Biochemist: The target is an ANTAR domain-containing protein from Curtobacterium.

Target sequence: MIGIGAPRSPRSVHRSRFDVDALLRAVQDAVLGQRSGRRRTVERMGTNEADDGDDRFDHLTRALGAVLDPSLDVIDAMDRVVDAVVRFTSATEAGIVLADADGTLHVIASTSERSSDVEEAQLGAGQGSGIDCHRSGTTVDVPDATSHEAVWPTFVRTMRERGLVGTFAEPIRLRAATIGSLCVFADHGRGHDDRDVVLLQLLADAASAALARQRGTGSLRTLDEQVEDAIEARVTVEQAKGALAHRRGVRIDEAFQLIRRAGQGAGRGIREVAEDIVRRGADLRL

Starting minibinder: MKSELEKLYDEIKEKFEEALDEGKTEDEEEEIWKEFVQKNKVNKDDAEYLALLLMIYQAMAEQ

A model of the two together, with the target as the first chain:
Amino acid sequence: MIGIGAPRSPRSVHRSRFDVDALLRAVQDAVLGQRSGRRRTVERMGTNEADDGDDRFDHLTRALGAVLDPSLDVIDAMDRVVDAVVRFTSATEAGIVLADADGTLHVIASTSERSSDVEEAQLGAGQGSGIDCHRSGTTVDVPDATSHEAVWPTFVRTMRERGLVGTFAEPIRLRAATIGSLCVFADHGRGHDDRDVVLLQLLADAASAALARQRGTGSLRTLDEQVEDAIEARVTVEQAKGALAHRRGVRIDEAFQLIRRAGQGAGRGIREVAEDIVRRGADLRL
Amino acid sequence: MKSELEKLYDEIKEKFEEALDEGKTEDEEEEIWKEFVQKNKVNKDDAEYLALLLMIYQAMAEQ
Repeated sequence: MIGIGAPRSPRSVHRSRFDVDALLRAVQDAVLGQRSGRRRTVERMGTNEADDGDDRFDHLTRALGAVLDPSLDVIDAMDRVVDAVVRFTSATEAGIVLADADGTLHVIASTSERSSDVEEAQLGAGQGSGIDCHRSGTTVDVPDATSHEAVWPTFVRTMRERGLVGTFAEPIRLRAATIGSLCVFADHGRGHDDRDVVLLQLLADAASAALARQRGTGSLRTLDEQVEDAIEARVTVEQAKGALAHRRGVRIDEAFQLIRRAGQGAGRGIREVAEDIVRRGADLRL
Repeated sequence: MKSELEKLYDEIKEKFEEALDEGKTEDEEEEIWKEFVQKNKVNKDDAEYLALLLMIYQAMAEQ
């Protein structure tokens, strides 16, 4: 059971050899959007930029803070989760599927057309790591999907056709219910290292937290309403991909990445960007 | 086929969730952590990584 929405004292882990208080402050600042400005001034080293070896934690914390922003739609929050998977682990692609009121899974987020194709093939054929994960409520970790060709023939073939070898799925839970899965793909058969696997579990928990936060902050929207809204937004995004790809003369995947980038900036969500493309002829000139 | 680090993360998350449900104090939670690290012989680097992820997990739960 994930205790999302119930406060817990961070002091329970305070005794580690880390400076736990400093880490807690950094996490709270990033999660609440109150980042302290820690960048060195010009007076220290002159030309130094961020992204030295210890900035990975800060970048992860910022990404998770963005996921929990209560102004984000579900489609935007899930997009930031799958983006974090690819940014912070060895995963090549990621996606999220969520169940509607009838228990039918829908693709809510994908990092590319490649992951979208594999996710949709999984759902269309009723077989795959994400479906098994949602059904069992437990992690599915298959470093080389050919080991499951007999039980997932369509899923494995579609993965192979798109250059994907490994698959990993982690349950997304609210209370005791598994409401979807975080689906992770690799273009190699080596699996994920142990630290990445634990981080993938945390990223699935972040998806759960984002869903719970919208329900627990005085919103009366149900999970089912959140999921239906995200499904409608995805239909608009699919239309926008086609329109933008045609208008710009680019591949569908390039159009999709343009839409995702525009939705992550300037205080606009992916749905608004897609609507501008479909209904107002926007072409996302940068 | 969970790795040792995955099993450790699952175990400590579960223990803290149980402690919350049982209304344990902060001092009791510290003892749970100490016993966990000692019992499982968690090396220093893994303990630091788990503590970091647990802090992030708890901060998210407080939202």

Structural biologist: Every structure and binding outcome here is a computed prediction, not a laboratory measurement.

Biochemist: Is the E26D+M60Q candidate a better binder than its parent, the starting design?

Structural biologist: No, it is predicted to be poorer. Binder E26 has no consistent contact, but M60, in helix 3, rests on target L68, L202 and A206. Polar glutamine probably suits that greasy patch badly, though the candidate has no reliable pose to check.

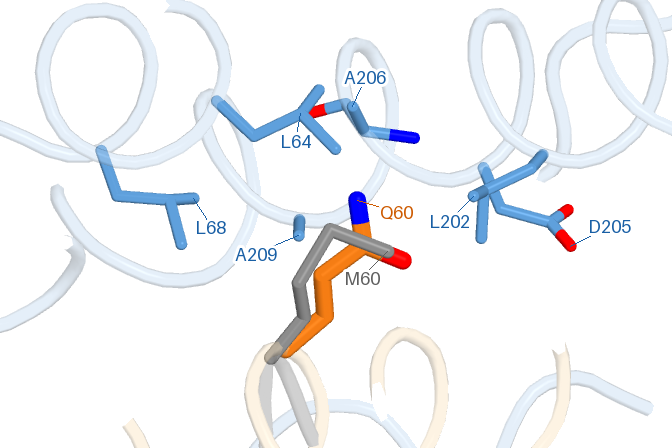
M60Q overlaid on the parent's pose near target L68, L202 and A206, with the old side chain gray, the new one orange and target residues blue. The close-ups each come from a single predicted structure, whose polar contacts are dashed; some don't hold up in repeat predictions, and the text doesn't count them.

Biochemist: What is the expected effect of E48L+A61G?

Structural biologist: It is expected to diminish binding greatly. Neither helix 3 residue steadily touches the target, and the candidate's placement is uncertain, so contacts don't explain this. Glycine might destabilize the helix.

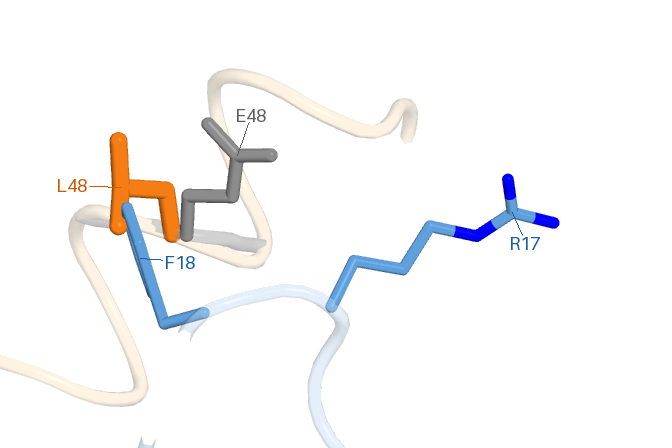
E48L overlaid on the parent's pose, with target R17 and F18.

Biochemist: Is Y49E+M55R beneficial, detrimental or neutral?

Structural biologist: Strongly detrimental, by prediction, with no trustworthy pose. In the parent, Y49 lies against target R195 and hydrogen-bonds to its backbone, while M55 meets target V20 and L24. Charges plausibly fit both helix 3 sites poorly.

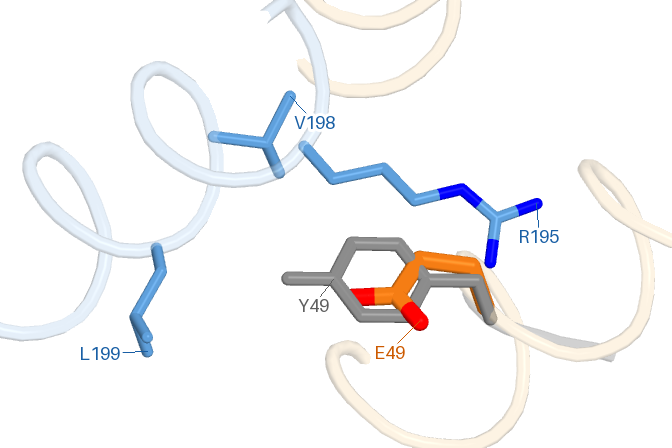
Y49E overlaid on the parent's pose, with target R195, V198 and L199.

Biochemist: Does E48K+Y49R hold onto the target as well?

Structural biologist: No, its predicted hold is far weaker, and its placement unclear. Binder E48 has no steady contact to lose, but arginine at 49 could be repelled by target R195. Since both charges fare badly there, losing the ring may matter more, although neither substitution comes alone.

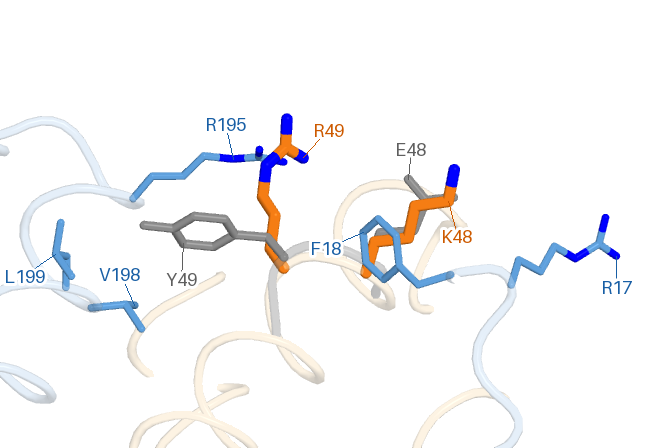
E48K+Y49R overlaid on the parent's pose, with target R17, F18 and R195.

Biochemist: Does E26D+A59I bind better than the parent?

Structural biologist: No, they are predicted to be on par. Neither original residue makes steady contact. In a shifted pose, D26 grazes target S12 and I59 meets target L23 and V27, but binder M55 loses target V20, perhaps offsetting that. Tolerance of E26D here points to M60Q for the earlier decline.

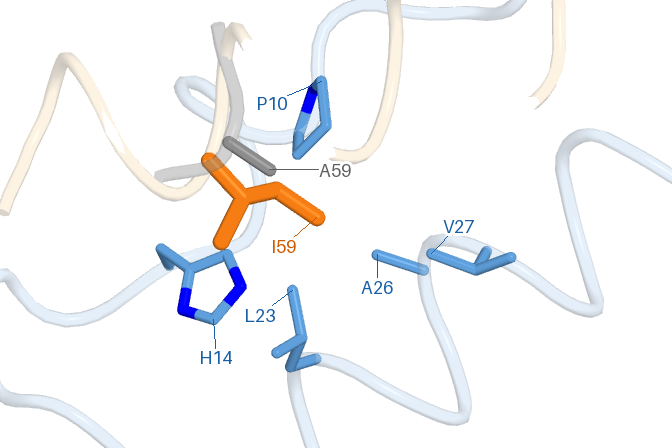
A59I with target L23, A26 and V27.

Biochemist: What should E26K+L52H do to binding?

Structural biologist: It is expected to enhance it greatly, and this becomes the parent. The pose shifts. Binder L52 touches target F57, whereas H52 reaches both F57 and V20. In helix 2, the previously unengaged position 26 now brushes target R15, S16, R17 and D19. Histidine's polar ring may suit a site near target D54, but neither mutation can take sole credit.

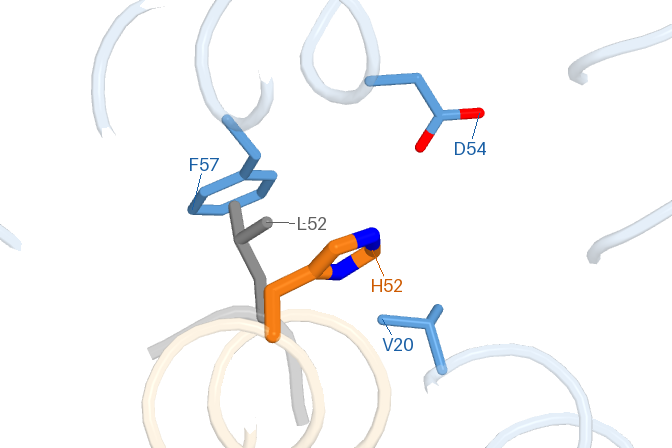
L52H with target V20, D54 and F57, the old binder overlaid on the new pose.

Biochemist: Which label fits K44Y+H52F?

Structural biologist: Detrimental, in the prediction. Binder K44 sits near the like charge of target R35, and Y44 instead lies against target L24, V27, Q28 and L32, which looks favorable. However, F52 keeps target F57 and loses V20. Histidine's fit may outweigh the added contacts.

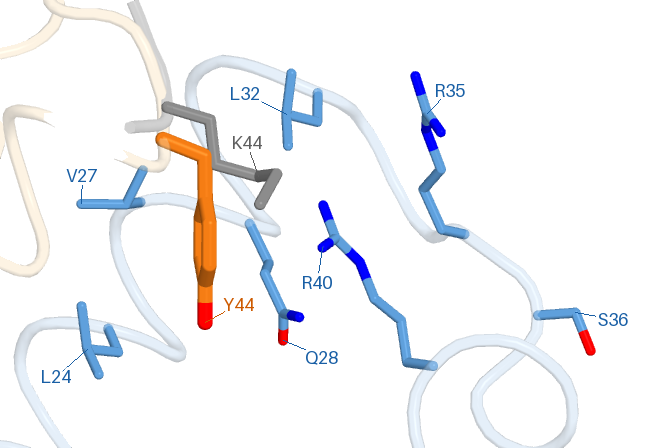
K44Y with target L24, V27, Q28, L32 and R35.

Biochemist: Does S3E+L20Y keep its grip?

Structural biologist: It is predicted to hold less well. Binder S3, in the opening loop, touches target D194, while E3 doesn't, possibly through charge repulsion. Y20 trades leucine's contact with target R15 for S16 and R17. The pose moves, and helix 1 loses contacts with target D194, R195 and V197.

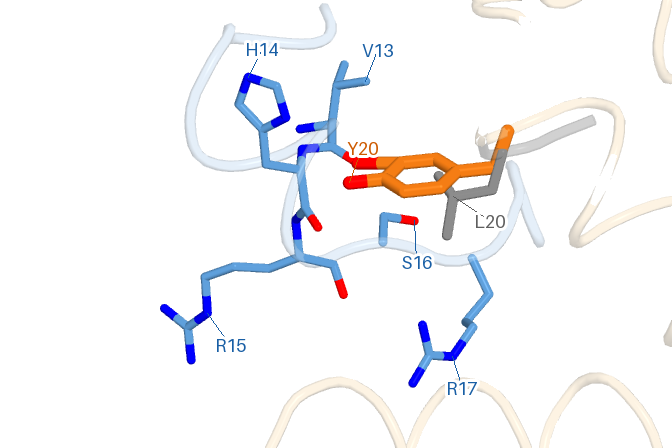
L20Y with target R15, S16 and R17, the old binder overlaid on the new pose.

Biochemist: Is E6R+Q58M a better binder than the parent?

Structural biologist: Yes, it is predicted to be, and it becomes the new parent. In helix 1, E6 only leans on target V197. R6 keeps that, forms a salt bridge with target E170 and hydrogen-bonds to T139 and Q201. Binder D10 also bonds to target Q201. M58 gives up glutamine's packing and backbone hydrogen bond with target F18. Arginine looks the likelier contributor, but it isn't isolated.

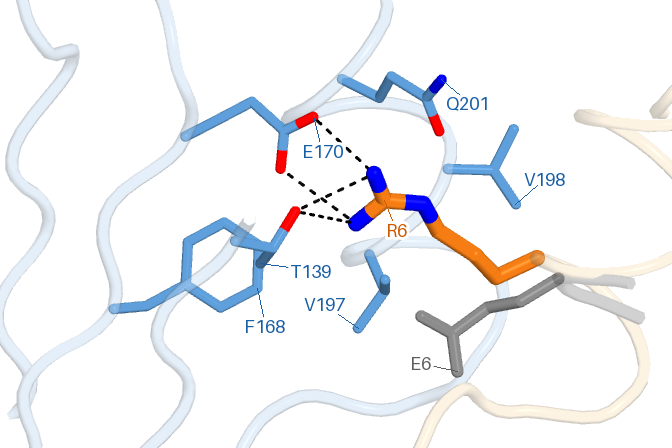
E6R with target T139, E170, V197 and Q201.

Biochemist: What effect is expected from I12L+W33F?

Structural biologist: Essentially none. Binder position 12 stays uninvolved, and F33, in helix 2, covers target L23 and V27 as tryptophan does. A smaller aromatic ring apparently suffices.

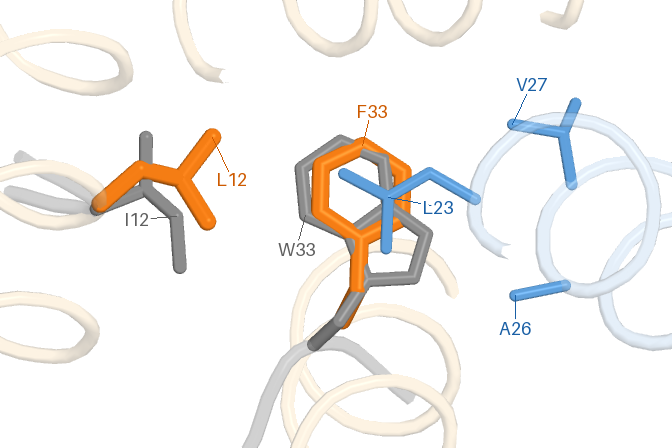
I12L+W33F with target L23, A26 and V27.

Biochemist: How would you classify F16V+L53I?

Structural biologist: As neutral, by prediction. Binder V16 retains phenylalanine's contact with target F18. I53 keeps target V198 and L202 but loses leucine's reach to F57 and L199. The pose adjusts, and new contacts, including binder V37 with target A30, may compensate.

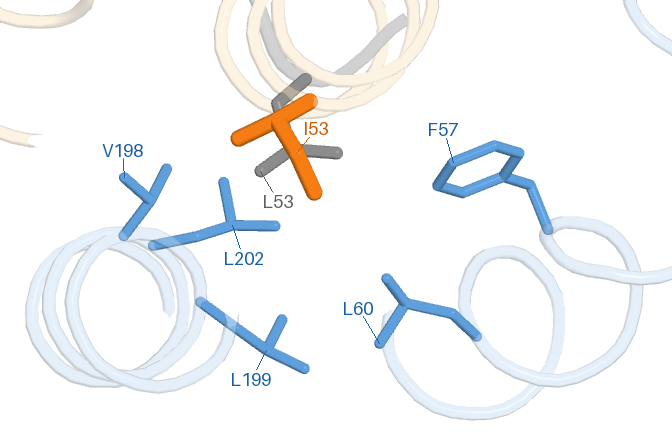
L53I with target F57, V198, L199 and L202.

Biochemist: Does R6Q+W33F hold on as well?

Structural biologist: Yes, about as well in the prediction. Binder F33 again covers target L23 and V27. Q6 keeps target V197 and the hydrogen bond to Q201, but loses E170 and T139. The salt bridge therefore seems dispensable.

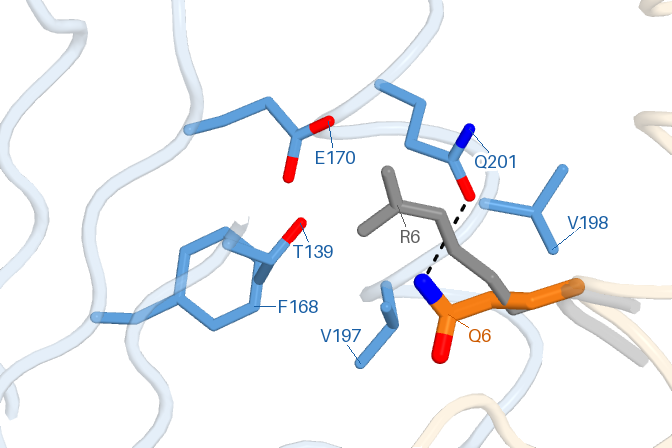
R6Q with target T139, E170, V197 and Q201.

Biochemist: Does R6Q+E18K outdo the parent?

Structural biologist: No, predicted binding is comparable. Binder position 18 makes no steady contact with either charge. Here Q6 retains only target V197, so even its hydrogen bond appears optional.

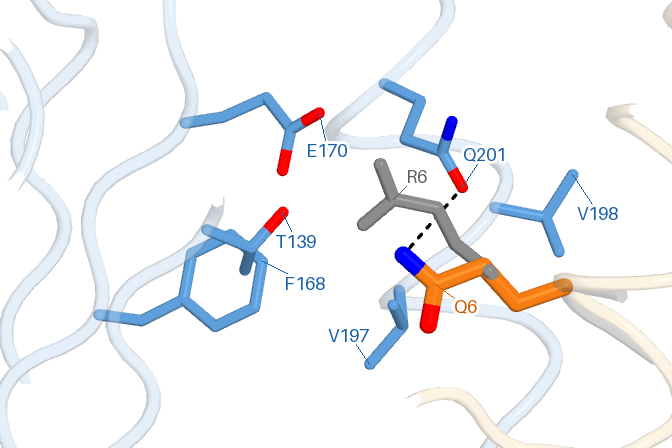
R6Q with target E170, V197 and Q201.

Biochemist: How should K24Y+E30M affect binding?

Structural biologist: No real change is expected. Binder loop position 24 stays unengaged. E30 skims target A22 and L23, while M30 settles against them and A26. Methionine suits that nonpolar surface, yet the added contact brings no evident benefit.

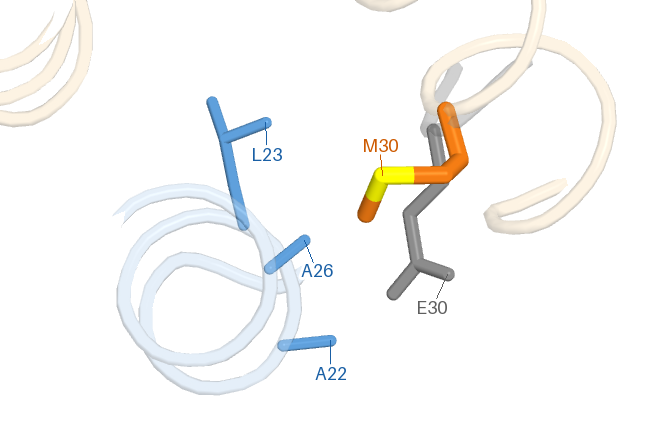
E30M with target A22, L23 and A26.

Biochemist: Is E48Q+A59G beneficial, detrimental or neutral?

Structural biologist: Neutral, as modelled. Binder Q48 keeps glutamate's contact with target L24 and removes a negative charge near target D54. G59, like alanine, only grazes target R15. Either the repulsion matters little or glycine's flexibility offsets the relief.

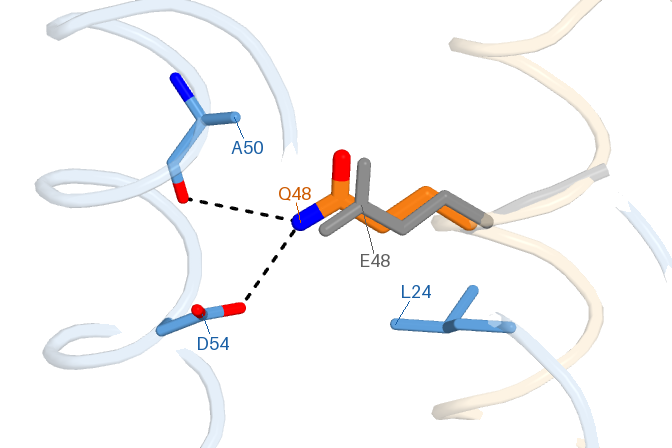
E48Q with target L24, A50 and D54.

Biochemist: Does R6N+K24Y hold the target as well as the parent?

Structural biologist: No, it is predicted to hold less well. Binder N6 keeps only target V197, and the formerly unengaged position 24 brushes target V13. The pose shifts, and binder M55 loses target L23. Since K24Y is tolerated beside E30M, asparagine is the likelier cause. It may be too short, though contacts alone don't distinguish it from glutamine.

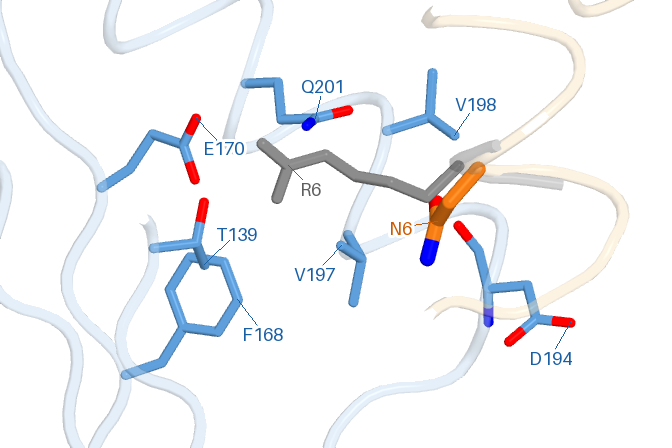
R6N with target T139, E170, V197 and Q201.

Biochemist: Which design is best overall?

Structural biologist: The one carrying E6R+E26K+L52H+Q58M. It is predicted to bind far better than the start, with a confidently modelled interface.

Final sequence: MKSELRKLYDEIKEKFEEALDEGKTKDEEEEIWKEFVQKNKVNKDDAEYLAHLLMIYMAMAEQ

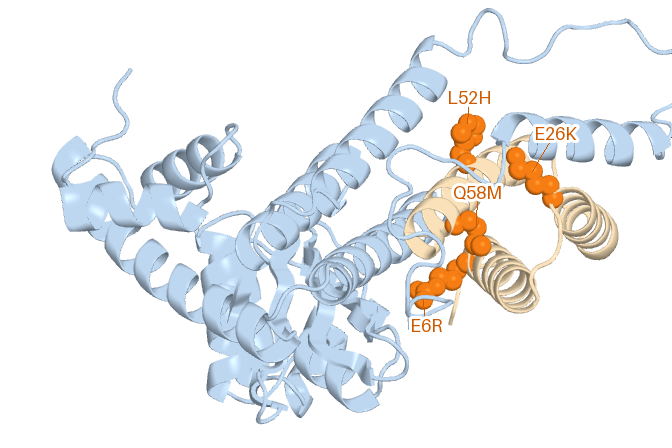
The final complex, with the target pale blue, the binder pale orange and side chains that differ from the start as orange spheres.

Biochemist: So what does this target want from a binder?

Structural biologist: The predictions favor a largely nonpolar helix 3 face over target V20, L23, L24, F57, V198 and L202. That means tyrosine at binder 49, histidine at 52, leucine or isoleucine at 53, methionine at 55 and 60, and the unvaried I56 and Y57. An aromatic ring at binder 33 covers target L23 and V27.

Around that face, they favor arginine or glutamine at binder 6 and a small serine at 3. Lysine at 26 and methionine at 58 accompany the gains, without separate evidence. Binder K13, D46 and E62 form modelled salt bridges with target D205, R195 and R17, respectively.

With the caution that all mutations come in pairs, the predictions disfavor charges at binder 49 and 55, glutamine at 60, phenylalanine at 52, asparagine at 6, and the pairs S3E+L20Y and E48L+A61G. Extra contacts at the edges do not by themselves improve predicted binding.